The target is L-2-amino-thiazoline-4-carboxylic acid hydrolase, a bacterial enzyme, and the binder is an 85-residue minibinder.

Target sequence: MTMLGNLNTILPEPVSDENEEVILDLLKRKVKGAAEIAVLLLNAMEERFGPEAREVVRQMGAGRSPTPRENAGEPESDLQEFCAQMEKNAAGSHTLERVTDEPDRIGYLFTRCLWAEAFLELGERELGLVMCASDKPTIKSHNPRLGFARTKMIMNGDDACDHVFFVEK

Starting binder sequence: MSESDLQLFRDALEGIFASYALPNGNPEAFRRFREAKDELIEIFEDDPDAEPTEAFLEALEAMEEQAEENEREMALEAELEEEER

Modelled complex:
């Protein structure tokens, strides 16, 4: 699976492989622009408040509490709905594919993450971990009976992210 | 840093990340991004002895440019939805 292949799942009309490098460059620029704004904000807060600003970033990267949806539904249906939406949201910034596909368990292999490329290139891995740390709270907010696990992270220098979303128990 | 300053910082970071979700902008995330930007300005305005740093002014300019881009994206999406009706 390529990044253009993932992107083509959400476009009104697919873009040919010959345009992949141009499309990828545009996607990289968009993601890097956002990462640069986050770095500028962190630098400003650090100048204003000192090193406490970076401690906040580390705490956010360790995880945050979820805010559960009031009308959580059936866990297997909510799992399928969450993962379908996550695939759409990840298109254009990630290369991913399903590697496990069961009613109560969906596993992904992410082989490219433009966010990781941007933050590592900027030398701000800890700020990038704030984004990665949202994965578990986000599915928990969708339905608290769902879980998330991974053992590898591109942001930490691994060659992939091995995200698994599942029904608890 | 006070607890309210910490929460503004957290909200701004989350707003930046949420504003760049594809394939479409999230109007609520764009609103939160603009609100966080405006409230960050108040941190300096509430301290009469503070001087803005070059880093803060650069960050503010970048955030304002992104807010304008977010508004253009929302306007374009509204036009496309209208054409599909």
């Amino acid at each position: 699976m390529t990044m253009l292949g993932n992107l083509n799942t959400i476009l009104p009309e697919p873009v040919s492989d010959e345009n992949e490098e141009v499309i990828l460059d545009l996607l990289k620029r968009k993601v890097k622009g956002a990462a640069e704004i986050a770095v500028l904000l962190l630098n400003a807060m650090e100048e204003r408040f000192g090193p406490e600003a970076r401690e906040v970033v580390r705490q956010m990267g360790a995880g945050r509490s979820p805010t559960p949806r009031e009308n959580a539904g059936e866990p297997e249906s909510d799992l399928q709905e969450f993962c379908a939406q996550m695939e759409k949201n990840a298109a254009g910034s990630h290369t991913l594919e399903r590697v496990t596909d069961e009613p109560d368990r969906i596993g992904y292999l992410f082989t490219r993450c433009l966010w990781a490329e941007a933050f590592l290139e900027l030398g701000e891995r800890e700020l990038g971990l704030v984004m990665c740390a949202s994965d578990k709270p986000t599915i928990k907010s969708h339905n608290p009976r769902l879980g998330f696990a991974r053992t590898k992270m591109i942001m930490n220098g691994d060659d992939a992210c091995d995200h698994v979303f599942f029904v608890e128990k | 840093m006070s607890e309210s300053d910490l929460q503004l910082f957290r909200d701004a970071l989350e707003g930046i990340f949420a504003s760049y979700a594809l394939p479409n902008g999230n109007p609520e995330a764009f609103r939160r991004f603009r609100e966080a930007k405006d409230e960050l300005i108040e941190i300096f305005e509430d301290d009469p002895d503070a001087e803005p740093t070059e880093a803060f002014l650069e960050a503010l300019e970048a955030m304002e440019e992104q807010a304008e881009e977010n508004e253009r994206e929302m306007a374009l999406e509204a036009e496309l939805e209208e054409e599909e009706r």

All structures here are predicted, and the verdicts on binding rest on interface scores computed from them, so nothing below has been measured.

## Trial 1: L22I/A59P

The first trial changes two binder positions, L22 in the loop after helix 1 and A59 in helix 3. The double mutant scores below the baseline, which here is the starting design. In that design, L22 lies against the target's K30 and G92, while A59 touches L40. The model does not settle on a placement for the variant, so its new contacts cannot be read. Proline commonly disrupts helices, which may be part of the problem at 59, but the two mutations are not separated. The baseline stays as it is.

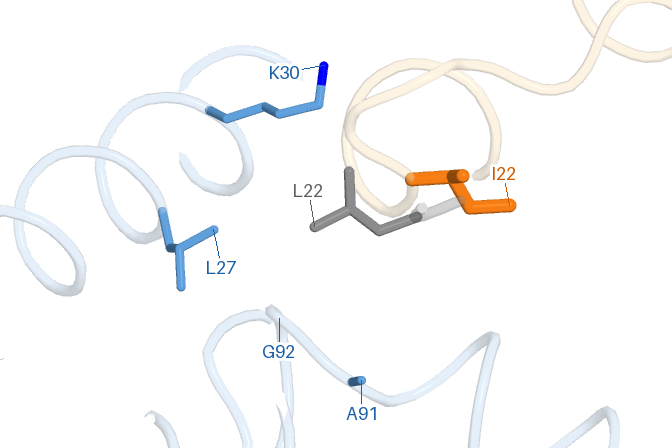
Gray L22 and orange I22 of the binder, with the variant laid onto the earlier design's pose, near L27, K30, A91 and G92 of the target in blue. These views use one predicted model apiece and draw its polar contacts as dashes; only those that persist from model to model count as bonds in the text.

## Trial 2: F56Y/A62W

Both mutations sit in helix 3 of the binder. Together they are predicted to diminish binding. F56 starts out packed against the target's A44, and A62 only grazes I37 and L40. Tyrosine adds a polar hydroxyl to the ring at 56, and tryptophan puts a very large side chain where there was a methyl group. Bulk at 62 may be hard to fit, but the variant has no reliable predicted pose to confirm it, and blame cannot be divided. The baseline is unchanged.

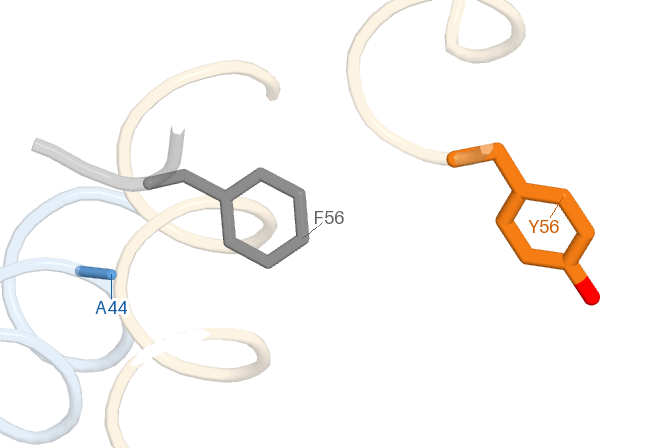
F56Y in the binder, with the variant laid onto the earlier design's pose, beside A44 of the target.

## Trial 3: L13Q/L40Q

Here two leucines become glutamines, one in helix 1 and one in helix 2. The change is computed to be unfavorable. L13 is buried among the target's A38, L41, M60 and L127, and L40 also rests on L41. Glutamine is similar in size to leucine but polar, so the likely cost is placing amide groups against a greasy surface. Again the variant's own contacts are too uncertain to describe, and the pair was tested only together. Neither mutation is kept.

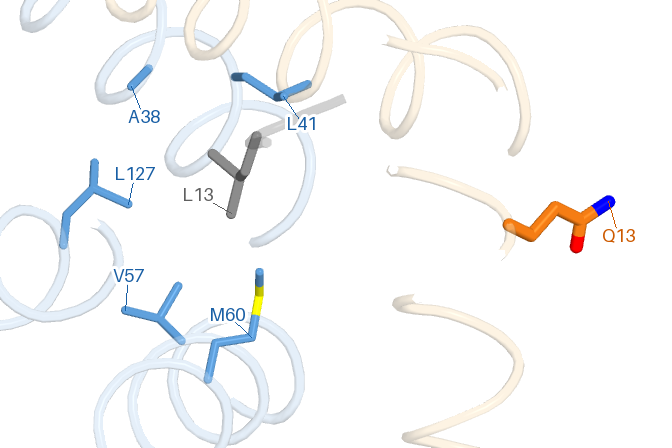
L13Q in the binder, with the variant laid onto the earlier design's pose, near A38, L41, V57, M60 and L127 of the target.

## Trial 4: Y20A

This single mutation falls near the end of helix 1. It scores far above the baseline and is carried forward. Y20 packs against K30, A34 and W115 of the target; A20 keeps K30 and W115 but gives up A34. Elsewhere, M1 gains M45, while F9, L13 and F17 each lose one contact. The gain therefore does not come from a longer contact list. One inference is that the small side chain relieves crowding and lets the helix sit more comfortably.

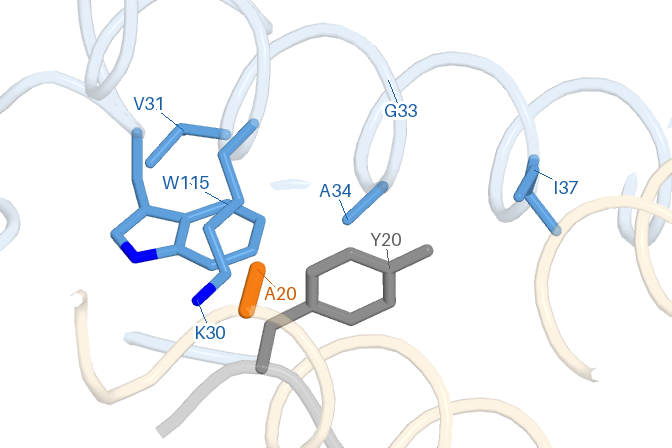
Y20A in the binder, with K30, V31, G33, A34, I37 and W115 of the target.

## Trial 5: R10E

At position 10 in helix 1, a positive side chain is swapped for a negative one. Predicted affinity decreases. In the baseline, which now carries A20, R10 packs against M60 and R64 of the target, with its charge uncomfortably close to that of R64. E10 keeps both contacts and turns the repulsion into a salt bridge, and F44 also picks up A44. On paper this looks like an improvement, and the contacts do not explain why it scores lower. R10 stays.

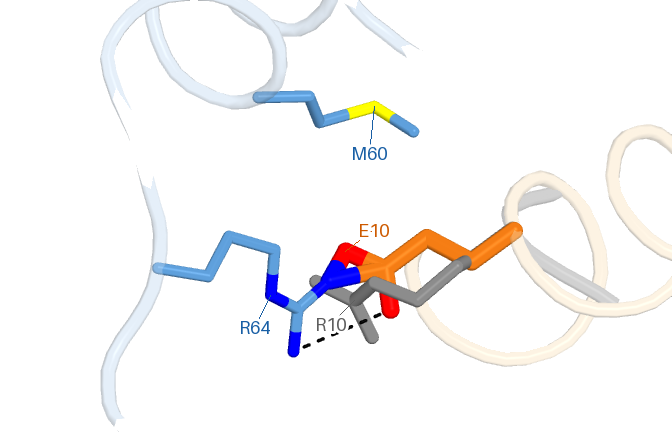
R10E in the binder, with M60 and R64 of the target.

## Trial 6: I43M

I43 lies in helix 2, and this mutation exchanges a branched side chain for a longer, flexible one. It scores far below the baseline. I43 packs against the target's M45 and F49; M43 keeps F49 but trades M45 for R48. Further away, M1 loses its own contact with M45, and T53 loses its hydrogen bond to E47, though L13 gains M60. The drop may reflect these losses around M45 and E47 more than any poor chemistry in methionine itself. I43 is retained.

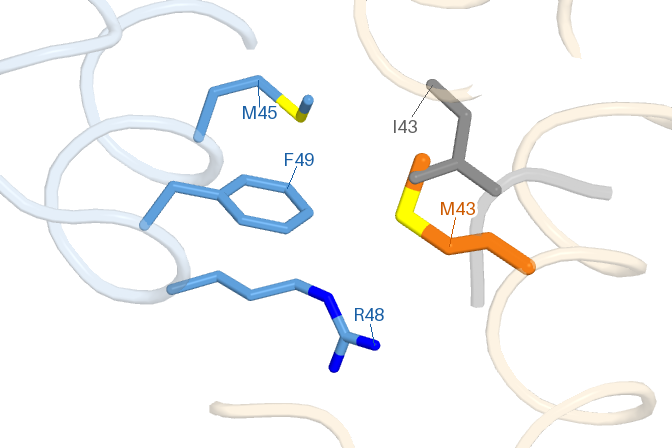
I43M in the binder, with M45, R48 and F49 of the target.

## Trial 7: L22G

The loop position from the first trial is now tested alone, with its side chain removed. The mutation is predicted to diminish binding strongly. In the current baseline, the backbone of L22 hydrogen-bonds to the target's K30 while its side chain packs on N89. G22 keeps the backbone bond but loses N89. F9, L13 and F17 each gain a contact, yet this does not compensate. Losing the apolar side chain, and perhaps making the loop more flexible, is a reasonable explanation. L22 stays.

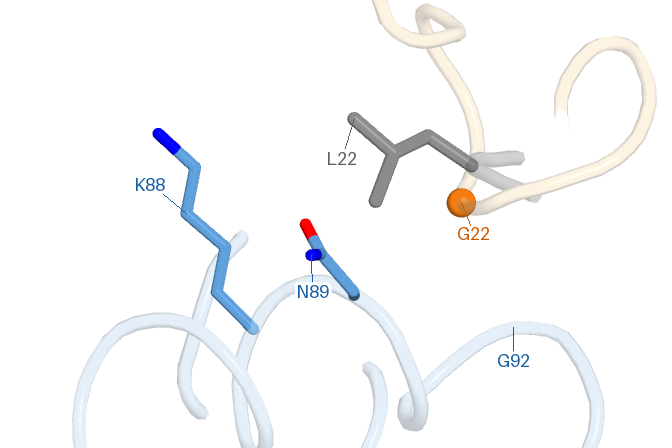
L22G in the binder, with K88, N89 and G92 of the target.

## Trial 8: A50V/F56D

This pair joins a loop position, 50, with helix 3 position 56. It scores far below the baseline. A50 has no steady partner on the target, and V50 only brushes R48. The larger change is at 56, where F56 gives up its packing on A44 and D56 forms a salt bridge with R48 instead. M1 also loses M45, and A20 loses K30. Exchanging an apolar ring for a charge may cost more than the salt bridge returns, although the two mutations are not isolated. The baseline is unaltered.

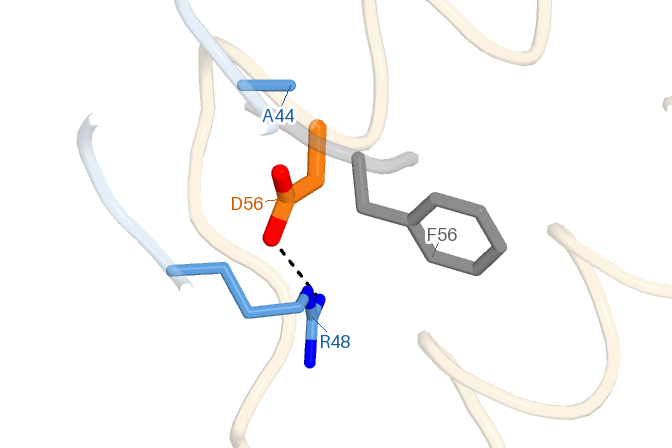
F56D in the binder, with A44 and R48 of the target.

## Trial 9: R10W

Position 10 returns, this time with a large aromatic side chain. The result is computed to be highly unfavorable. W10 still packs against M60 and R64 of the target, and the like-charge approach to R64 is gone. As with glutamate at this position, removing the repulsion brings no benefit, and the listed contacts offer no clear reason for the drop. R10 remains in the baseline.

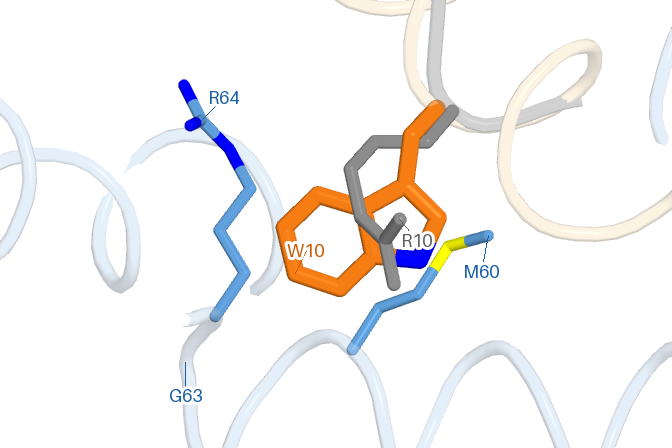
R10W in the binder, with M60, G63 and R64 of the target.

## Trial 10: F17E

F17 sits in helix 1, facing an aromatic and apolar part of the target. Replacing it with glutamate lowers predicted affinity by a wide margin. F17 packs against W115, F119 and M131; E17 keeps W115 and M131 but loses F119. M1 also loses its backbone hydrogen bond to E52, and F9 loses V56. The simplest inference is that a negative charge is poorly suited to surroundings this greasy. F17 is kept.

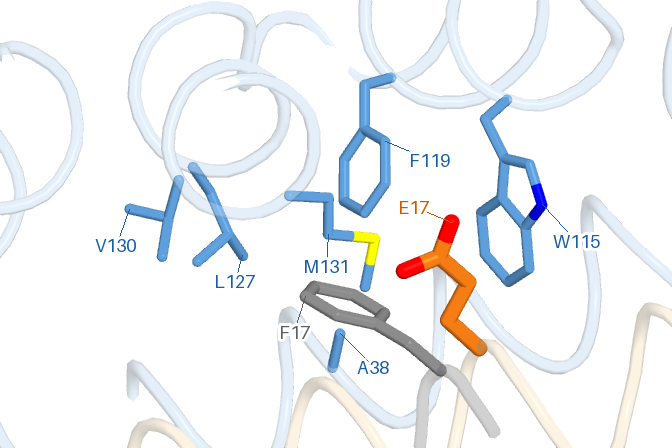
F17E in the binder, with A38, W115, F119, L127, V130 and M131 of the target.

## Trial 11: F17M

The same position now receives methionine, which is apolar but not aromatic. It too scores far below the baseline. M17 touches F119, L127, V130 and M131, one more residue than F17 does, but it no longer reaches W115. Elsewhere, A20 loses K30 and T53 loses its hydrogen bond to E47, while F9, L13 and I16 gain contacts. Apolar character alone seems insufficient here; the flat aromatic ring may be what matters. The phenylalanine stays.

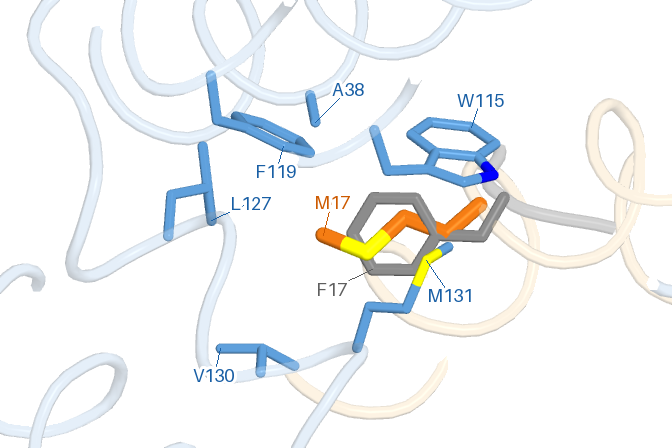
F17M in the binder, with A38, W115, F119, L127, V130 and M131 of the target.

## Trial 12: L22F/D47E

L22 in the first loop becomes phenylalanine, and D47 in the next loop becomes glutamate. The pair is predicted to diminish binding. F22 reaches many target residues, namely L7, I10, L11, L27 and G92, but the backbone hydrogen bond to K30 and the packing on N89 disappear. The binder's E47 comes close to the target's own E47, where like charges repel, and T53 loses its hydrogen bond to that same target residue. Either change could be responsible. Neither is carried forward.

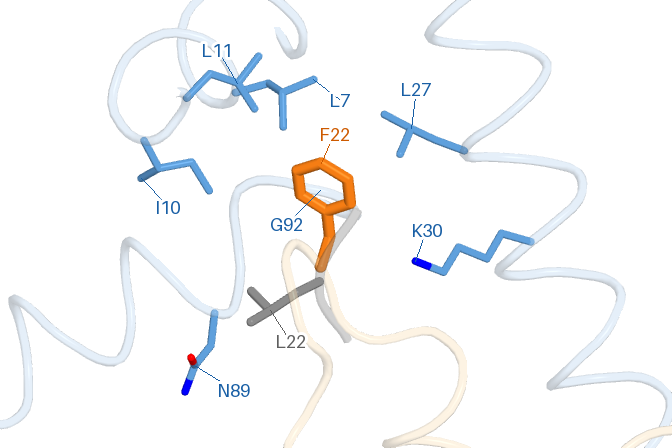
L22F in the binder, with L7, I10, L11, L27, K30, N89 and G92 of the target.

## Trial 13: L22I/A59F

The loop isoleucine is tried again, now with phenylalanine at helix 3 position 59. The variant scores far below the baseline. I22 packs on L27, K30 and G92 but lacks the backbone hydrogen bond to K30. A59 touches only L40, whereas F59 spreads over I37, L40 and L41. A20 loses K30 in the process. More contact at 59 does not rescue the design; the ring may be too bulky, but L22I could equally be at fault. The baseline holds.

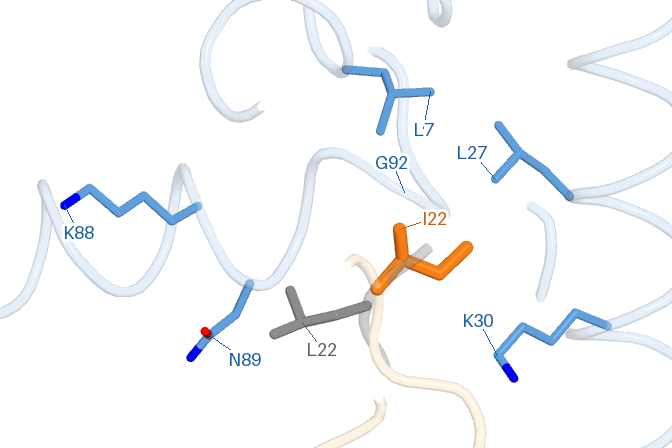
L22I in the binder, with L7, L27, K30, K88, N89 and G92 of the target.

## Trial 14: E58K/A59L

Two neighbors in helix 3 change together. The pair scores above the baseline, and both mutations are carried forward. E58 packs on the target's L40, which K58 barely meets. L59 keeps the L40 contact of A59 and adds L41, while I16 also gains L41 and F44 gains A44. A mid-sized apolar side chain at 59 probably suits the two target leucines, but the trial does not show how much K58 contributes.

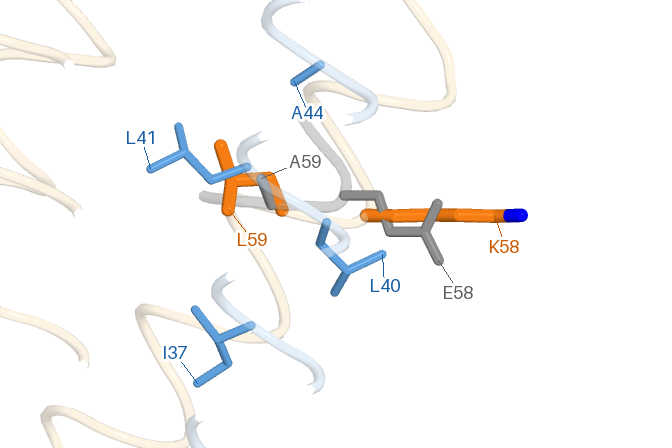
E58K and A59L in the binder, with I37, L40, L41 and A44 of the target.

## Trial 15: I43M

The helix 2 methionine is tested once more, on a baseline that now includes K58 and L59. This time it is predicted to boost binding, and it is kept. I43 packs only on F49 in this baseline; M43 touches M45, R48 and F49, and its backbone hydrogen-bonds to R48. When the same mutation was made earlier, it missed M45 and had no such bond. Methionine's length and flexibility may let it use this surface, but only when its surroundings allow.

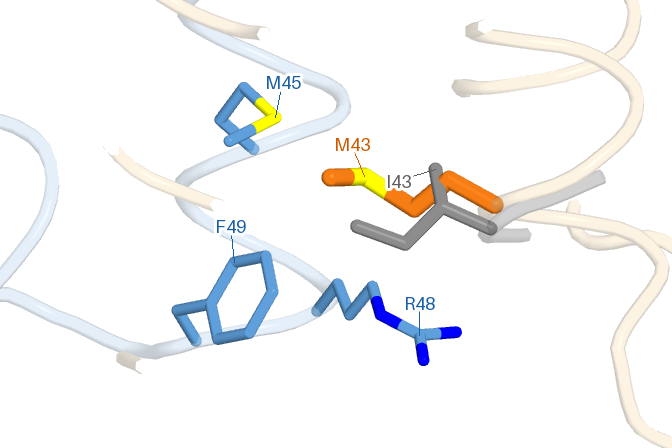
I43M in the binder, with M45, R48 and F49 of the target.

## Trial 16: F9Y/Q66K

One mutation is in helix 1 and the other in helix 3. Predicted affinity is essentially unchanged, so the baseline stays. F9 packs on L41, L42, M45, V56, V57 and M60. Y9 loses L42, V57 and M60, but gains A53 and a side-chain hydrogen bond to that residue's backbone. K66 still packs on I37, though its charge now lies near that of K30. The new hydrogen bond may roughly offset the lost apolar packing, but the pair cannot be separated.

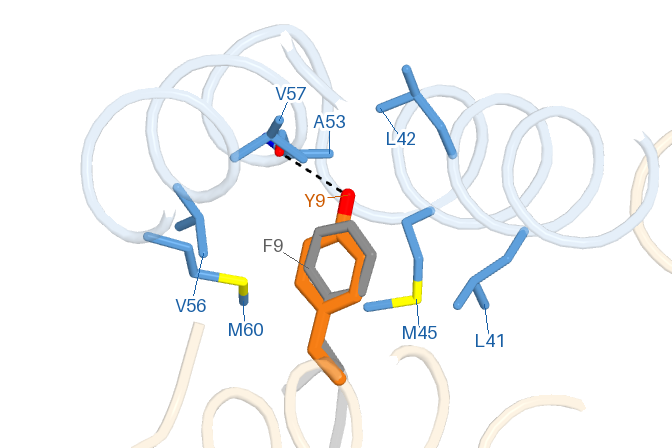
F9Y in the binder, with L41, L42, M45, A53, V56, V57 and M60 of the target.

## Trial 17: F33W/F56M

Two phenylalanines are replaced, F33 in helix 2 and F56 in helix 3. The double mutant scores far below the baseline. Locally almost nothing changes: W33 packs on I37 as F33 does, and M56 grazes A44 and E47 just as F56 does. The losses are elsewhere, with F9 leaving M60, A20 leaving K30 and F44 leaving M45. The contacts at the mutated positions do not account for so large a drop. Both phenylalanines stay.

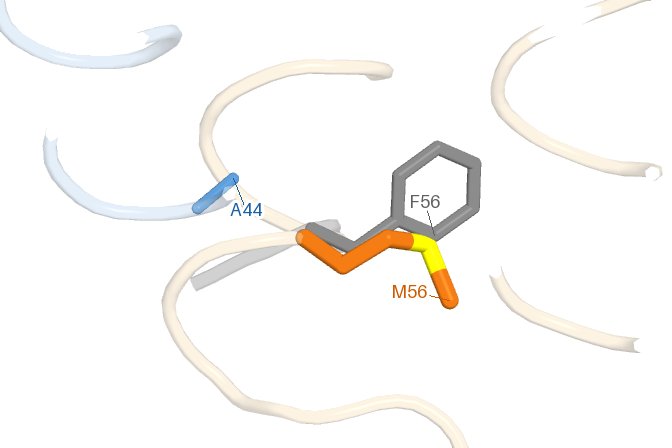
F56M in the binder, with A44 of the target.

## Trial 18: A55M

A55 is in helix 3, close to the target's A44 and E47. Its mutation to methionine is computed to be unfavorable. M55 keeps A44 but exchanges E47 for N43. At the same time M1 loses M45, F33 loses I37 and F44 loses A44. A likely reading is that the longer side chain crowds a tight spot and disturbs its neighbors. A55 is retained.

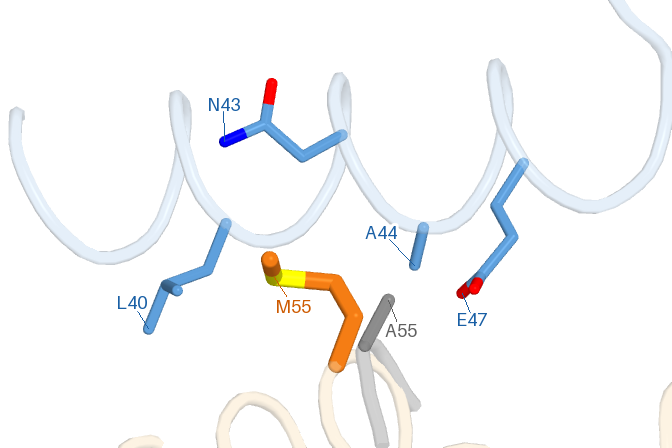
A55M in the binder, with L40, N43, A44 and E47 of the target.

The overall best is therefore the baseline reached with I43M, which carries Y20A, I43M, E58K and A59L and scores far above the starting design.

Final binder sequence: MSESDLQLFRDALEGIFASAALPNGNPEAFRRFREAKDELIEMFEDDPDAEPTEAFLKLLEAMEEQAEENEREMALEAELEEEER

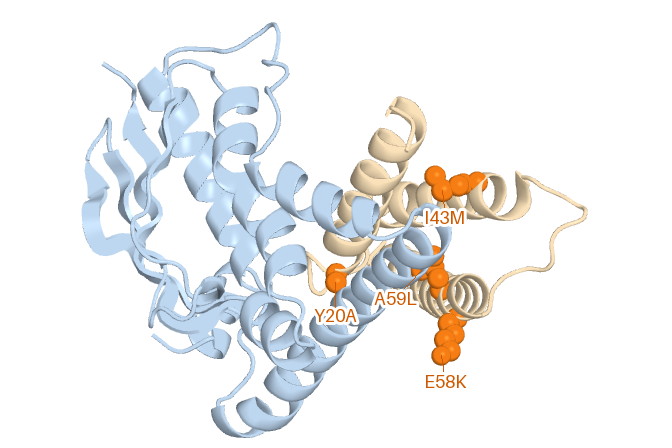
The whole final complex, with the target in pale blue, the binder in pale orange and the side chains that differ from the start as orange spheres.

## What this target wants from a binder

The predictions favor an apolar helix 1 laid against the target's helices. L6, F9, L13, I16 and F17 carry most of that contact, reaching residues such as I37, L41, V56, M60, F119 and M131. Position 17 has the clearest demand: both glutamate and methionine score far lower, so an aromatic side chain looks best. Position 9 appears to tolerate tyrosine, though it was tested alongside Q66K. Polar side chains at 13 and 40 look unwise, but they were tried only together.

At position 20, small is favored over large. Position 22 is best left as leucine: glycine fails on its own, and isoleucine and phenylalanine fail in company. In helix 3, 55 favors alanine over methionine, while 59 seems to suit leucine, with proline and phenylalanine both appearing in weaker pairs. Every replacement of F56 scores lower, always with a partner mutation. Methionine at 43 helps only in the later background, so its value depends on its surroundings.

Finally, extra contacts or a new salt bridge do not guarantee a better score, as R10E shows. What the predictions favor is apolar side chains of the right size, with charge kept out of the greasy center.